The target is a bacterial mycothiol acetyltransferase, or possibly one domain of it, and the binder is a 122-residue nanobody (VHH).

Target sequence: MEVDLVIRPAAACDCETIASFNCHLAMESEGRLLDRNVVAGGVARALEHPAYCRYFVAEIQGQVIGQTMITFEWSDWENGLIWWIQSVYIHPDYRRQGYFRKIFEWIVEQVRQDPDAVGLRLYVDRHNQPALATYEKLGMSRMDYLIYELKYKQDGDS

Starting nanobody sequence: QVQLQESGGGSVQAGGSLKLSCAASGRTDSIDVMGWFRQAPGQDREFVATIDKVGLPFYADSVKGRFTISRDNAKNTGYLQMNSLKPEDTAVYYCAAGTNSVSIEPEHYDYWGQGTQVTVSS

The two are predicted to dock like this:
Amino acid sequence: MEVDLVIRPAAACDCETIASFNCHLAMESEGRLLDRNVVAGGVARALEHPAYCRYFVAEIQGQVIGQTMITFEWSDWENGLIWWIQSVYIHPDYRRQGYFRKIFEWIVEQVRQDPDAVGLRLYVDRHNQPALATYEKLGMSRMDYLIYELKYKQDGDS
Amino acid sequence: QVQLQESGGGSVQAGGSLKLSCAASGRTDSIDVMGWFRQAPGQDREFVATIDKVGLPFYADSVKGRFTISRDNAKNTGYLQMNSLKPEDTAVYYCAAGTNSVSIEPEHYDYWGQGTQVTVSS
């Protein structure tokens, strides 16, 4: 049975759901406890500042079942914006049903429609073979760059 | 402060089902997360499942697909439906509640029930 997936910009009414998804993502992927009130505040602030990032939610029959967060990087060499997929979270009951691919394809279409957009990027753990295989099937290529970091804060603020 | 009371434990044959309940009382509006942990004799307390206030659950791998956690915020009650029970599920089951986000670590939960015994015979 095929069900209509609707993807839309997040609104203030989505803040609690997005905060829940973010806390679960941190626990599931890194074993980290986030402060839910700090996360909810950060989501609310992000919704008021689309130049920092944008949240989108995926719905089935009015239920939010997933979310993604996008940030932006200016490329002076390409004279445009690189879209970064910073996170994707899908409710566990809706995983492995093709919804990740539908969300990704929707993001690609948004990038195509944006006259300032010049690319789409994401980070992935080099040891996450299922995710690497998924992104390659979706048409992405691995870049040769490394990420170097100088930390200014410890634990819970990165 | 919050008080938690478990119920629904008992004895069952392997393959059977039980449903645990955890009734919360006191200042229950501060509860953001409810969880279940279990402890068999001579072992450390083990995470089973947790659920946040919007109803999003997380499960230990050992129970995924067999157990379902839920909560009724209006009744301040959490539930653990346990299906396809195995002898290794035998333990004292503890309800826990916290004022922050989901976690698999017992030290991140502020309130604990007294425990209810679940025994699964072969």

The site comprises target helix residues E16, T17, S20, F21, C23, H24, M27, E28 and R36, strand residue Y89, and loop residues L33, L34, D35, H91, P92 and D93. The nanobody, numbered sequentially along its chain, initially engages it through CDR2 and CDR3. All structures are computer models, and every effect on binding is predicted from them rather than measured. Each candidate is built on the current lead, at first the starting design, and compared with it.

## Candidate 1: L56S

Binding of the L56S variant is examined, and the predicted result is a large loss relative to the current lead. Binder L56, in CDR2, lies against target F21, H24, Y89 and H91, and its backbone hydrogen-bonds to H24. With serine, the binder cannot be placed reliably. A small polar side chain is probably a poor partner for these aromatic rings.

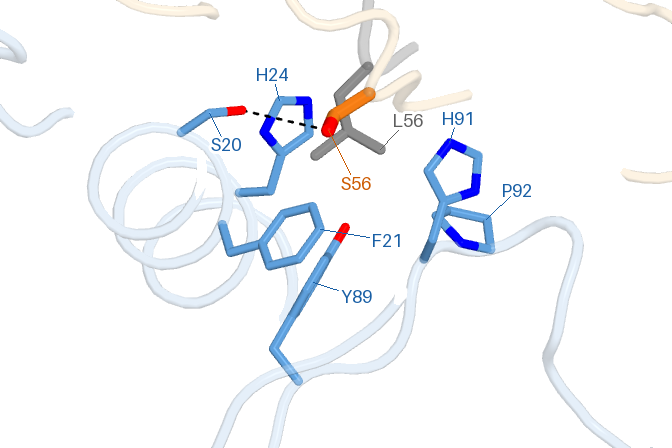
Binder L56S with target F21, H24, Y89 and H91, showing the old side chain in gray, the new one in orange and target residues in blue. Only one of the repeated predictions is pictured each time, with dashes for its possible hydrogen bonds; the description keeps to bonds found in a majority of the models.

## Candidate 2: D52L

For D52L, the predicted call is much worse. Binder D52, also in CDR2, hydrogen-bonds to target S20 and H24. Leucine is similar in size, but its side chain cannot form hydrogen bonds. No dependable binding mode emerges, plausibly because those polar groups are left without a partner.

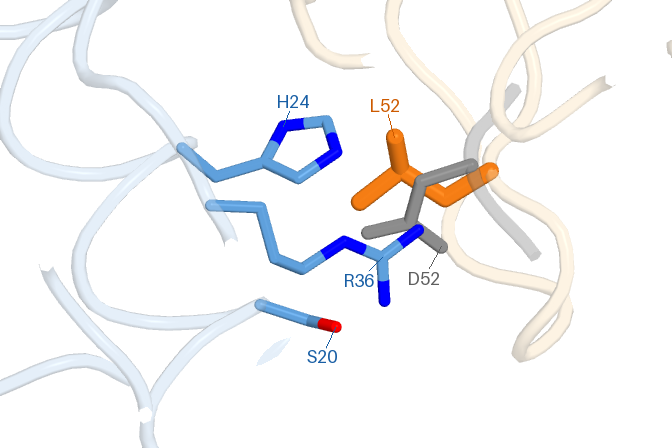
Binder D52L with target S20, H24 and R36.

## Candidate 3: D52W and L56T

Introduced together, D52W and L56T are a major setback for predicted binding. Tryptophan puts a bulky ring where aspartate bonded to target S20 and H24, while threonine brings a hydroxyl to leucine's aromatic surroundings. The complex is too uncertain to show new contacts, and the loss cannot be assigned to either substitution alone.

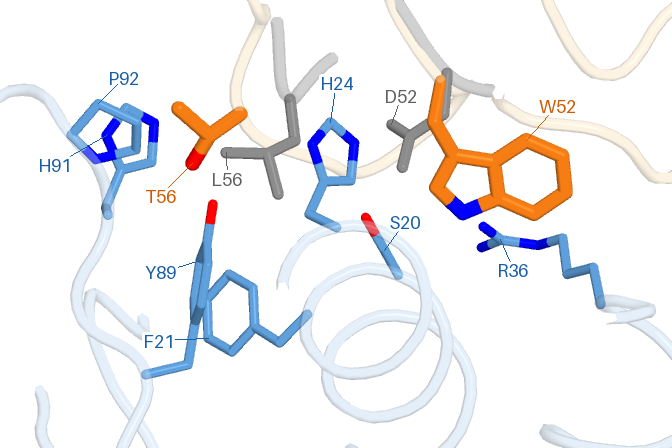
Binder D52W and L56T, laid onto the lead's pose, with target S20, F21, H24 and Y89.

## Candidate 4: L56Q

Against the target, the L56Q variant is predicted to perform far worse than the current lead. Glutamine retains much of leucine's bulk but ends in a polar amide, and the binder's placement becomes uncertain. Size alone evidently does not satisfy target F21, H24 and Y89, which appear to prefer a nonpolar neighbor.

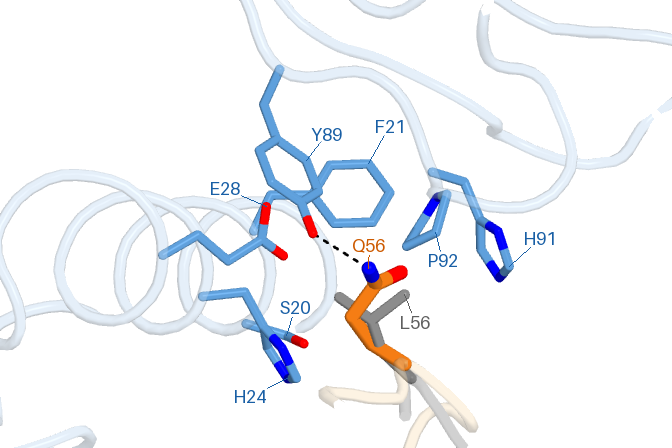
Binder L56Q with target F21, H24, Y89 and H91.

## Candidate 5: L56Y and S103I

With L56Y and S103I combined, the computed result is a large loss. Tyrosine may be too big for the space leucine fills beside target F21 and Y89. Isoleucine enlarges a CDR3 position that only grazed target M27 and L33. No reliable complex is obtained, so the two effects remain unresolved.

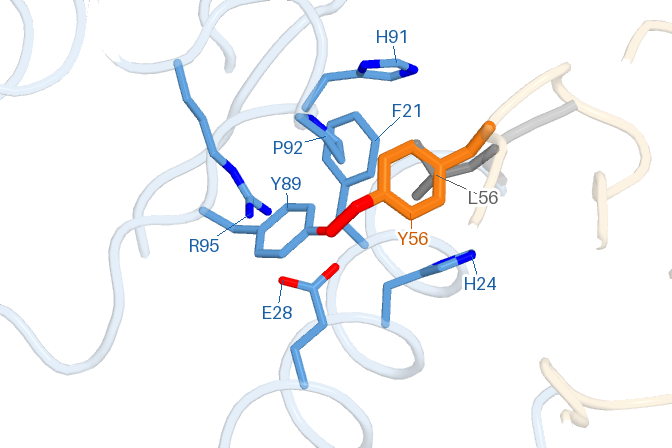
Binder L56Y with target F21, H24, Y89 and H91.

## Candidate 6: S101A

For S101A, the predicted call is no appreciable difference. Binder S101, in CDR3, rests against target C23 and hydrogen-bonds to the backbone of L34. Alanine keeps the C23 contact and gives up the bond, which suggests that a small side chain suffices and the hydroxyl adds little. The lead retains serine.

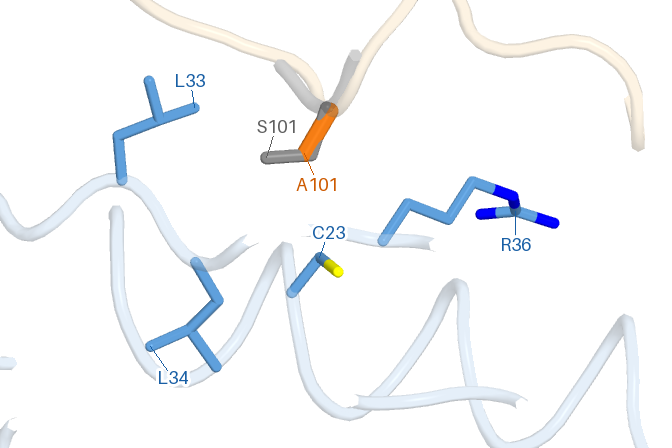
Binder S101A with target C23, L33 and L34.

## Candidate 7: K53D and V102M

Introduced as a pair, K53D and V102M are a setback for modelled binding. Binder K53, in CDR2, forms a salt bridge with target E16 while lying against the like-charged R36. Aspartate pairs with R36 instead. In CDR3, methionine preserves valine's contacts with target H24 and M27.

Nearby, binder S101 gains a hydrogen bond to the R36 backbone but leaves C23, and binder S103 settles against L33. The new salt bridge looks favorable, yet the pair is not kept, and the contacts do not reveal which substitution is responsible.

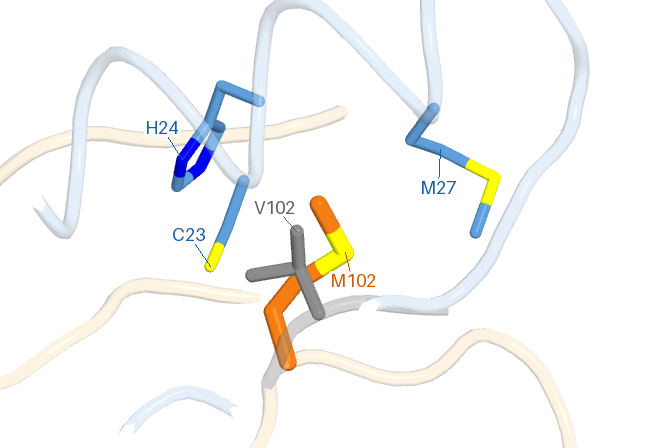
Binder V102M with target C23, H24 and M27.

## Candidate 8: K53R

The K53R variant is predicted to perform on par with the current lead. Arginine keeps the positive charge but has no persistent target partner, losing both the E16 salt bridge and the close approach to R36. The bridge may be worth little, or its loss may be offset by reduced repulsion. Lysine stays.

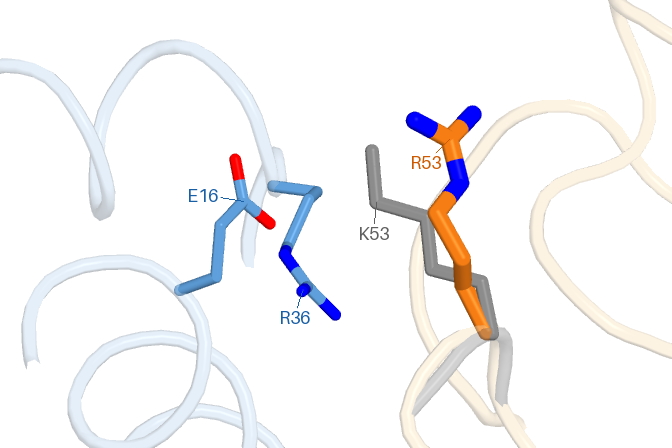
Binder K53R with target E16 and R36.

## Candidate 9: D52E

For the D52E variant, the predicted result is a large loss of binding. Glutamate preserves the negative charge and adds one methylene, yet the model finds no trustworthy placement. Hydrogen bonding to target S20 and H24 appears to depend on aspartate's shorter reach.

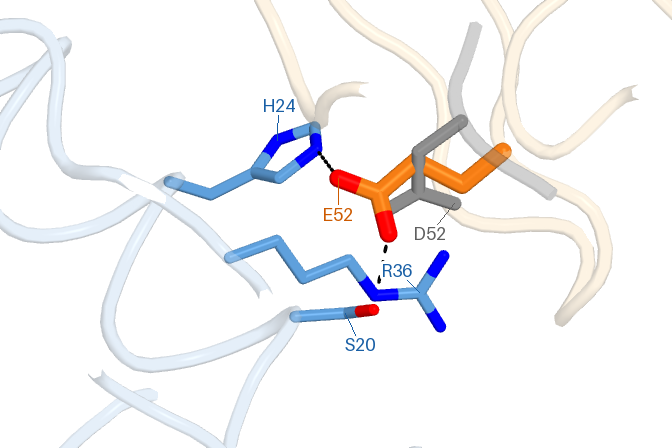
Binder D52E with target S20 and H24.

## Candidate 10: D52N

The computed call on D52N is much worse. Asparagine nearly matches aspartate in shape, but it is neutral and replaces an acceptor oxygen with a donor group. The binding mode again becomes uncertain. Together with D52E, this suggests that the site at target S20 and H24 needs both the carboxylate and its exact position.

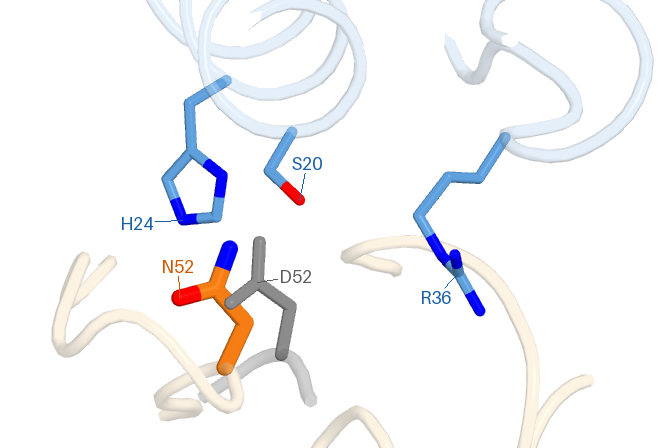
Binder D52N with target S20 and H24.

## Candidate 11: L56G

Introduced into this binder, L56G is a severe setback for predicted binding. Glycine removes the side chain that met target F21, H24, Y89 and H91, and it makes the loop more flexible. No well-defined complex results. The backbone alone, although still chemically able to bond to H24, seems insufficient.

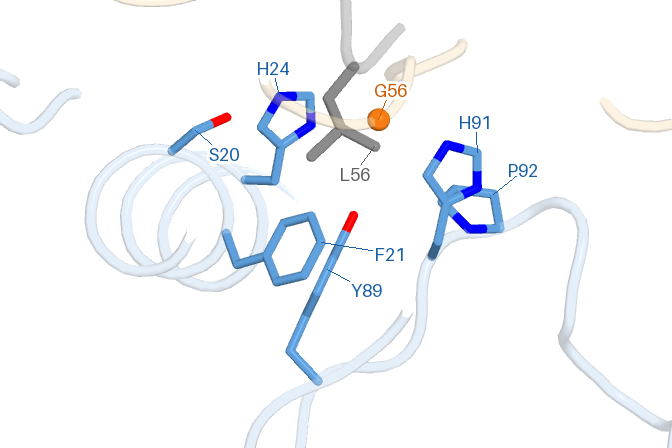
Binder L56G with target F21, H24, Y89 and H91.

## Candidate 12: L56P

The L56P variant is expected to perform far worse than the current lead. Proline keeps the contacts with target F21, H24 and H91 and the backbone hydrogen bond to H24, but it touches P92 and no longer reaches Y89. Elsewhere, binder K53 moves away from R36 and binder V102 loses M27. The rigid ring may fill the aromatic site poorly and shift the binder, so nonpolar character alone seems not to be enough.

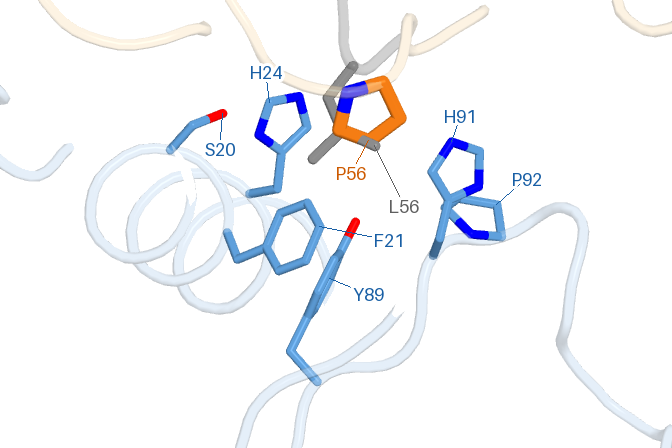
Binder L56P with target F21, H24, Y89 and P92.

## Candidate 13: K53L and P57N

When K53L and P57N are made together, the predicted result is a large loss. Leucine cannot form lysine's salt bridge with target E16. Asparagine replaces a CDR2 proline that only brushed target H24, H91 and P92. The complex cannot be modelled with confidence. Since K53R lost the same bridge without cost, a less rigid loop is a plausible cause, although neither substitution is tested alone.

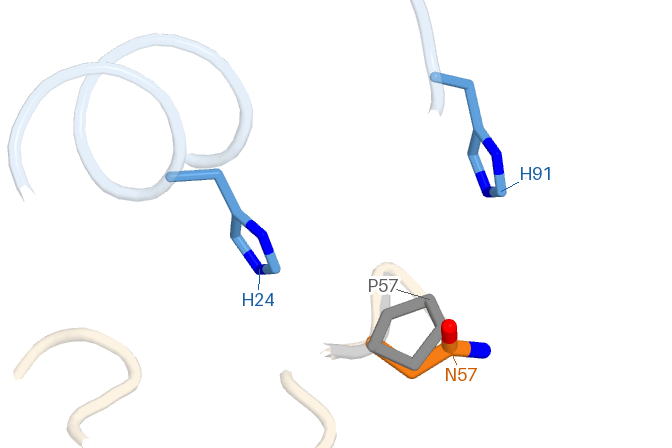
Binder P57N with target H24 and H91.

## Candidate 14: S30D and D32N

For S30D with D32N, the predicted call is better. Neither CDR1 position had a lasting target contact, and D30 still has none. N32 now lies against target R36, while binder K53 no longer rests on that residue and binder V102 gains a contact with C23.

The neutral amide may sit well along the arginine side chain, and the pair in effect moves a negative charge to a position outside the interface. Neither substitution can be credited separately, and both enter the current lead.

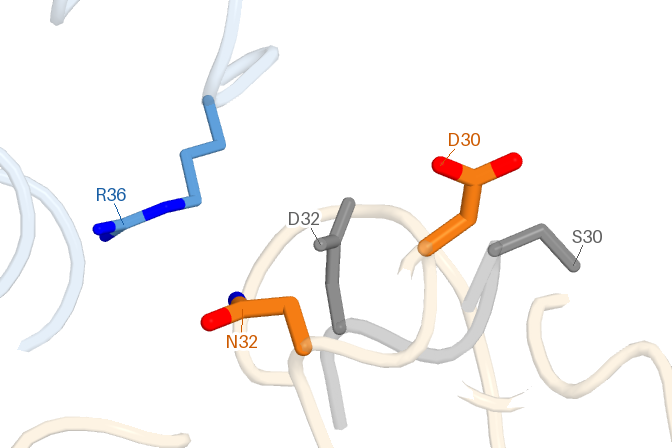
Binder S30D and D32N with target R36.

## Candidate 15: L56V

Introduced into the updated lead, L56V is an improvement for predicted binding. Valine keeps the contacts that leucine makes in this design with target F21, H24, Y89 and P92, along with the backbone hydrogen bond to H24, but gives up H91. The backbone of binder G55 now bonds to H91, and binder V54 gains contacts with T17 and S20. Binder K53 loses its E16 salt bridge.

A shorter branched side chain appears to let CDR2 seat more closely. Unlike serine or glutamine, valine is nonpolar, and unlike proline, it still reaches Y89. L56V is carried forward.

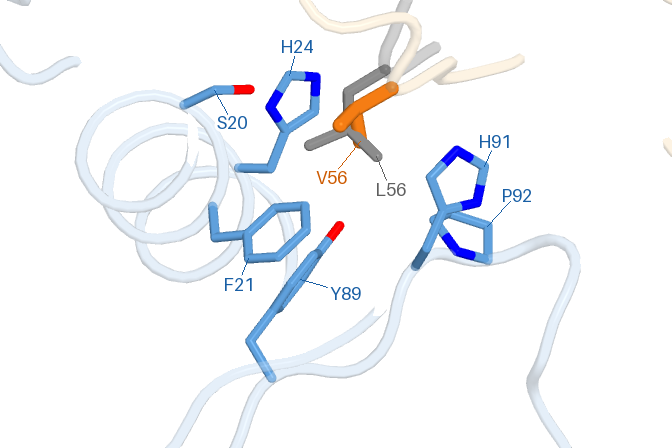
Binder L56V with target F21, H24, Y89, H91 and P92.

## Candidate 16: D52R

Against the target, the D52R variant is predicted to perform far worse than the current lead. In that design, binder D52 hydrogen-bonds to target S20 and rests against H24. Arginine is much longer and brings a positive charge near target R36, and no credible placement is found. This again suggests that only a short acidic side chain fits.

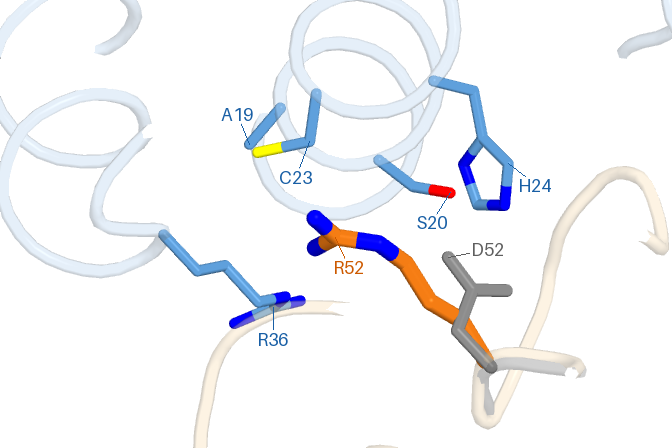
Binder D52R, laid onto the lead's pose, with target S20, H24 and R36.

## Candidate 17: H108D

Binding of the H108D variant is examined, and the predicted result is a gain over the current lead. Binder H108, in CDR3, lies against target L33, whereas aspartate makes only glancing contact. No new interaction appears, so the contacts do not explain the gain. An effect on loop conformation or overall charge is possible. H108D joins the lead.

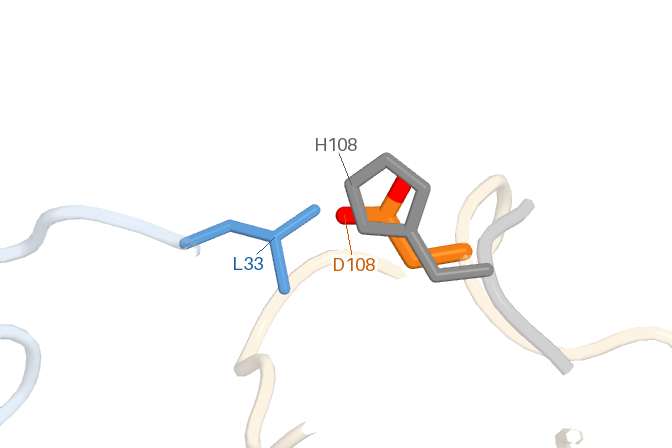
Binder H108D with target L33.

## Candidate 18: D30E and F58D

For D30E with F58D, the modelled call is much worse. Position 30 stays clear of the target with either acid. Binder F58, in CDR2, covers target M27 and E28, whereas aspartate loses this packing and puts a negative charge beside E28. In CDR3, binder S101 also loses target C23, and V102 loses M27. Repulsion and lost nonpolar contact make F58D the likelier cause, although it is not isolated.

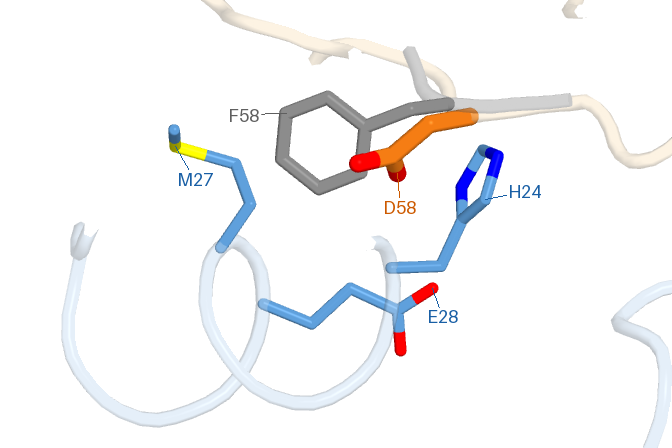
Binder F58D with target H24, M27 and E28.

## The final design and what the target favors

The best design is candidate 17, which carries S30D, D32N, L56V and H108D. Its interface is modelled with confidence, and it is predicted to bind far better than the starting nanobody.

Final nanobody sequence: QVQLQESGGGSVQAGGSLKLSCAASGRTDDINVMGWFRQAPGQDREFVATIDKVGVPFYADSVKGRFTISRDNAKNTGYLQMNSLKPEDTAVYYCAAGTNSVSIEPEDYDYWGQGTQVTVSS

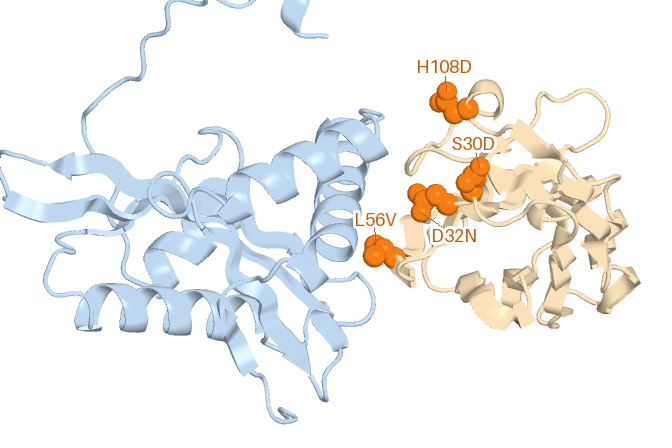
The final complex, with the target in pale blue, the binder in pale orange and the side chains that differ from the start as orange spheres.

The predictions favor an interface centered on CDR2 and the helix bearing target S20 and H24. Binder position 52 calls for aspartate, as even glutamate and asparagine fare badly. Position 56 calls for a branched aliphatic side chain against target F21, H24 and Y89, with valine preferred to leucine in the design where they are compared. Around these, the final model places binder V54 against target E16, T17 and S20, the G55 backbone against H91, and P57 against H91 and P92. Binder F58 and V102 provide nonpolar cover for target M27.

The edges appear more tolerant. Binder position 101 accepts serine or alanine beside target C23, and position 53 accepts lysine or arginine, with the E16 salt bridge dispensable. Target R36 is met by binder N32 and, at its backbone, by N100. The predictions also favor the D30 and N32 pair, and aspartate over histidine at 108.

The predictions argue against replacing binder D52 and against polar residues, glycine or proline at 56. On the weaker evidence of paired substitutions, they also disfavor a large aromatic at 56, loss of P57, and an acid at 58 facing target E28.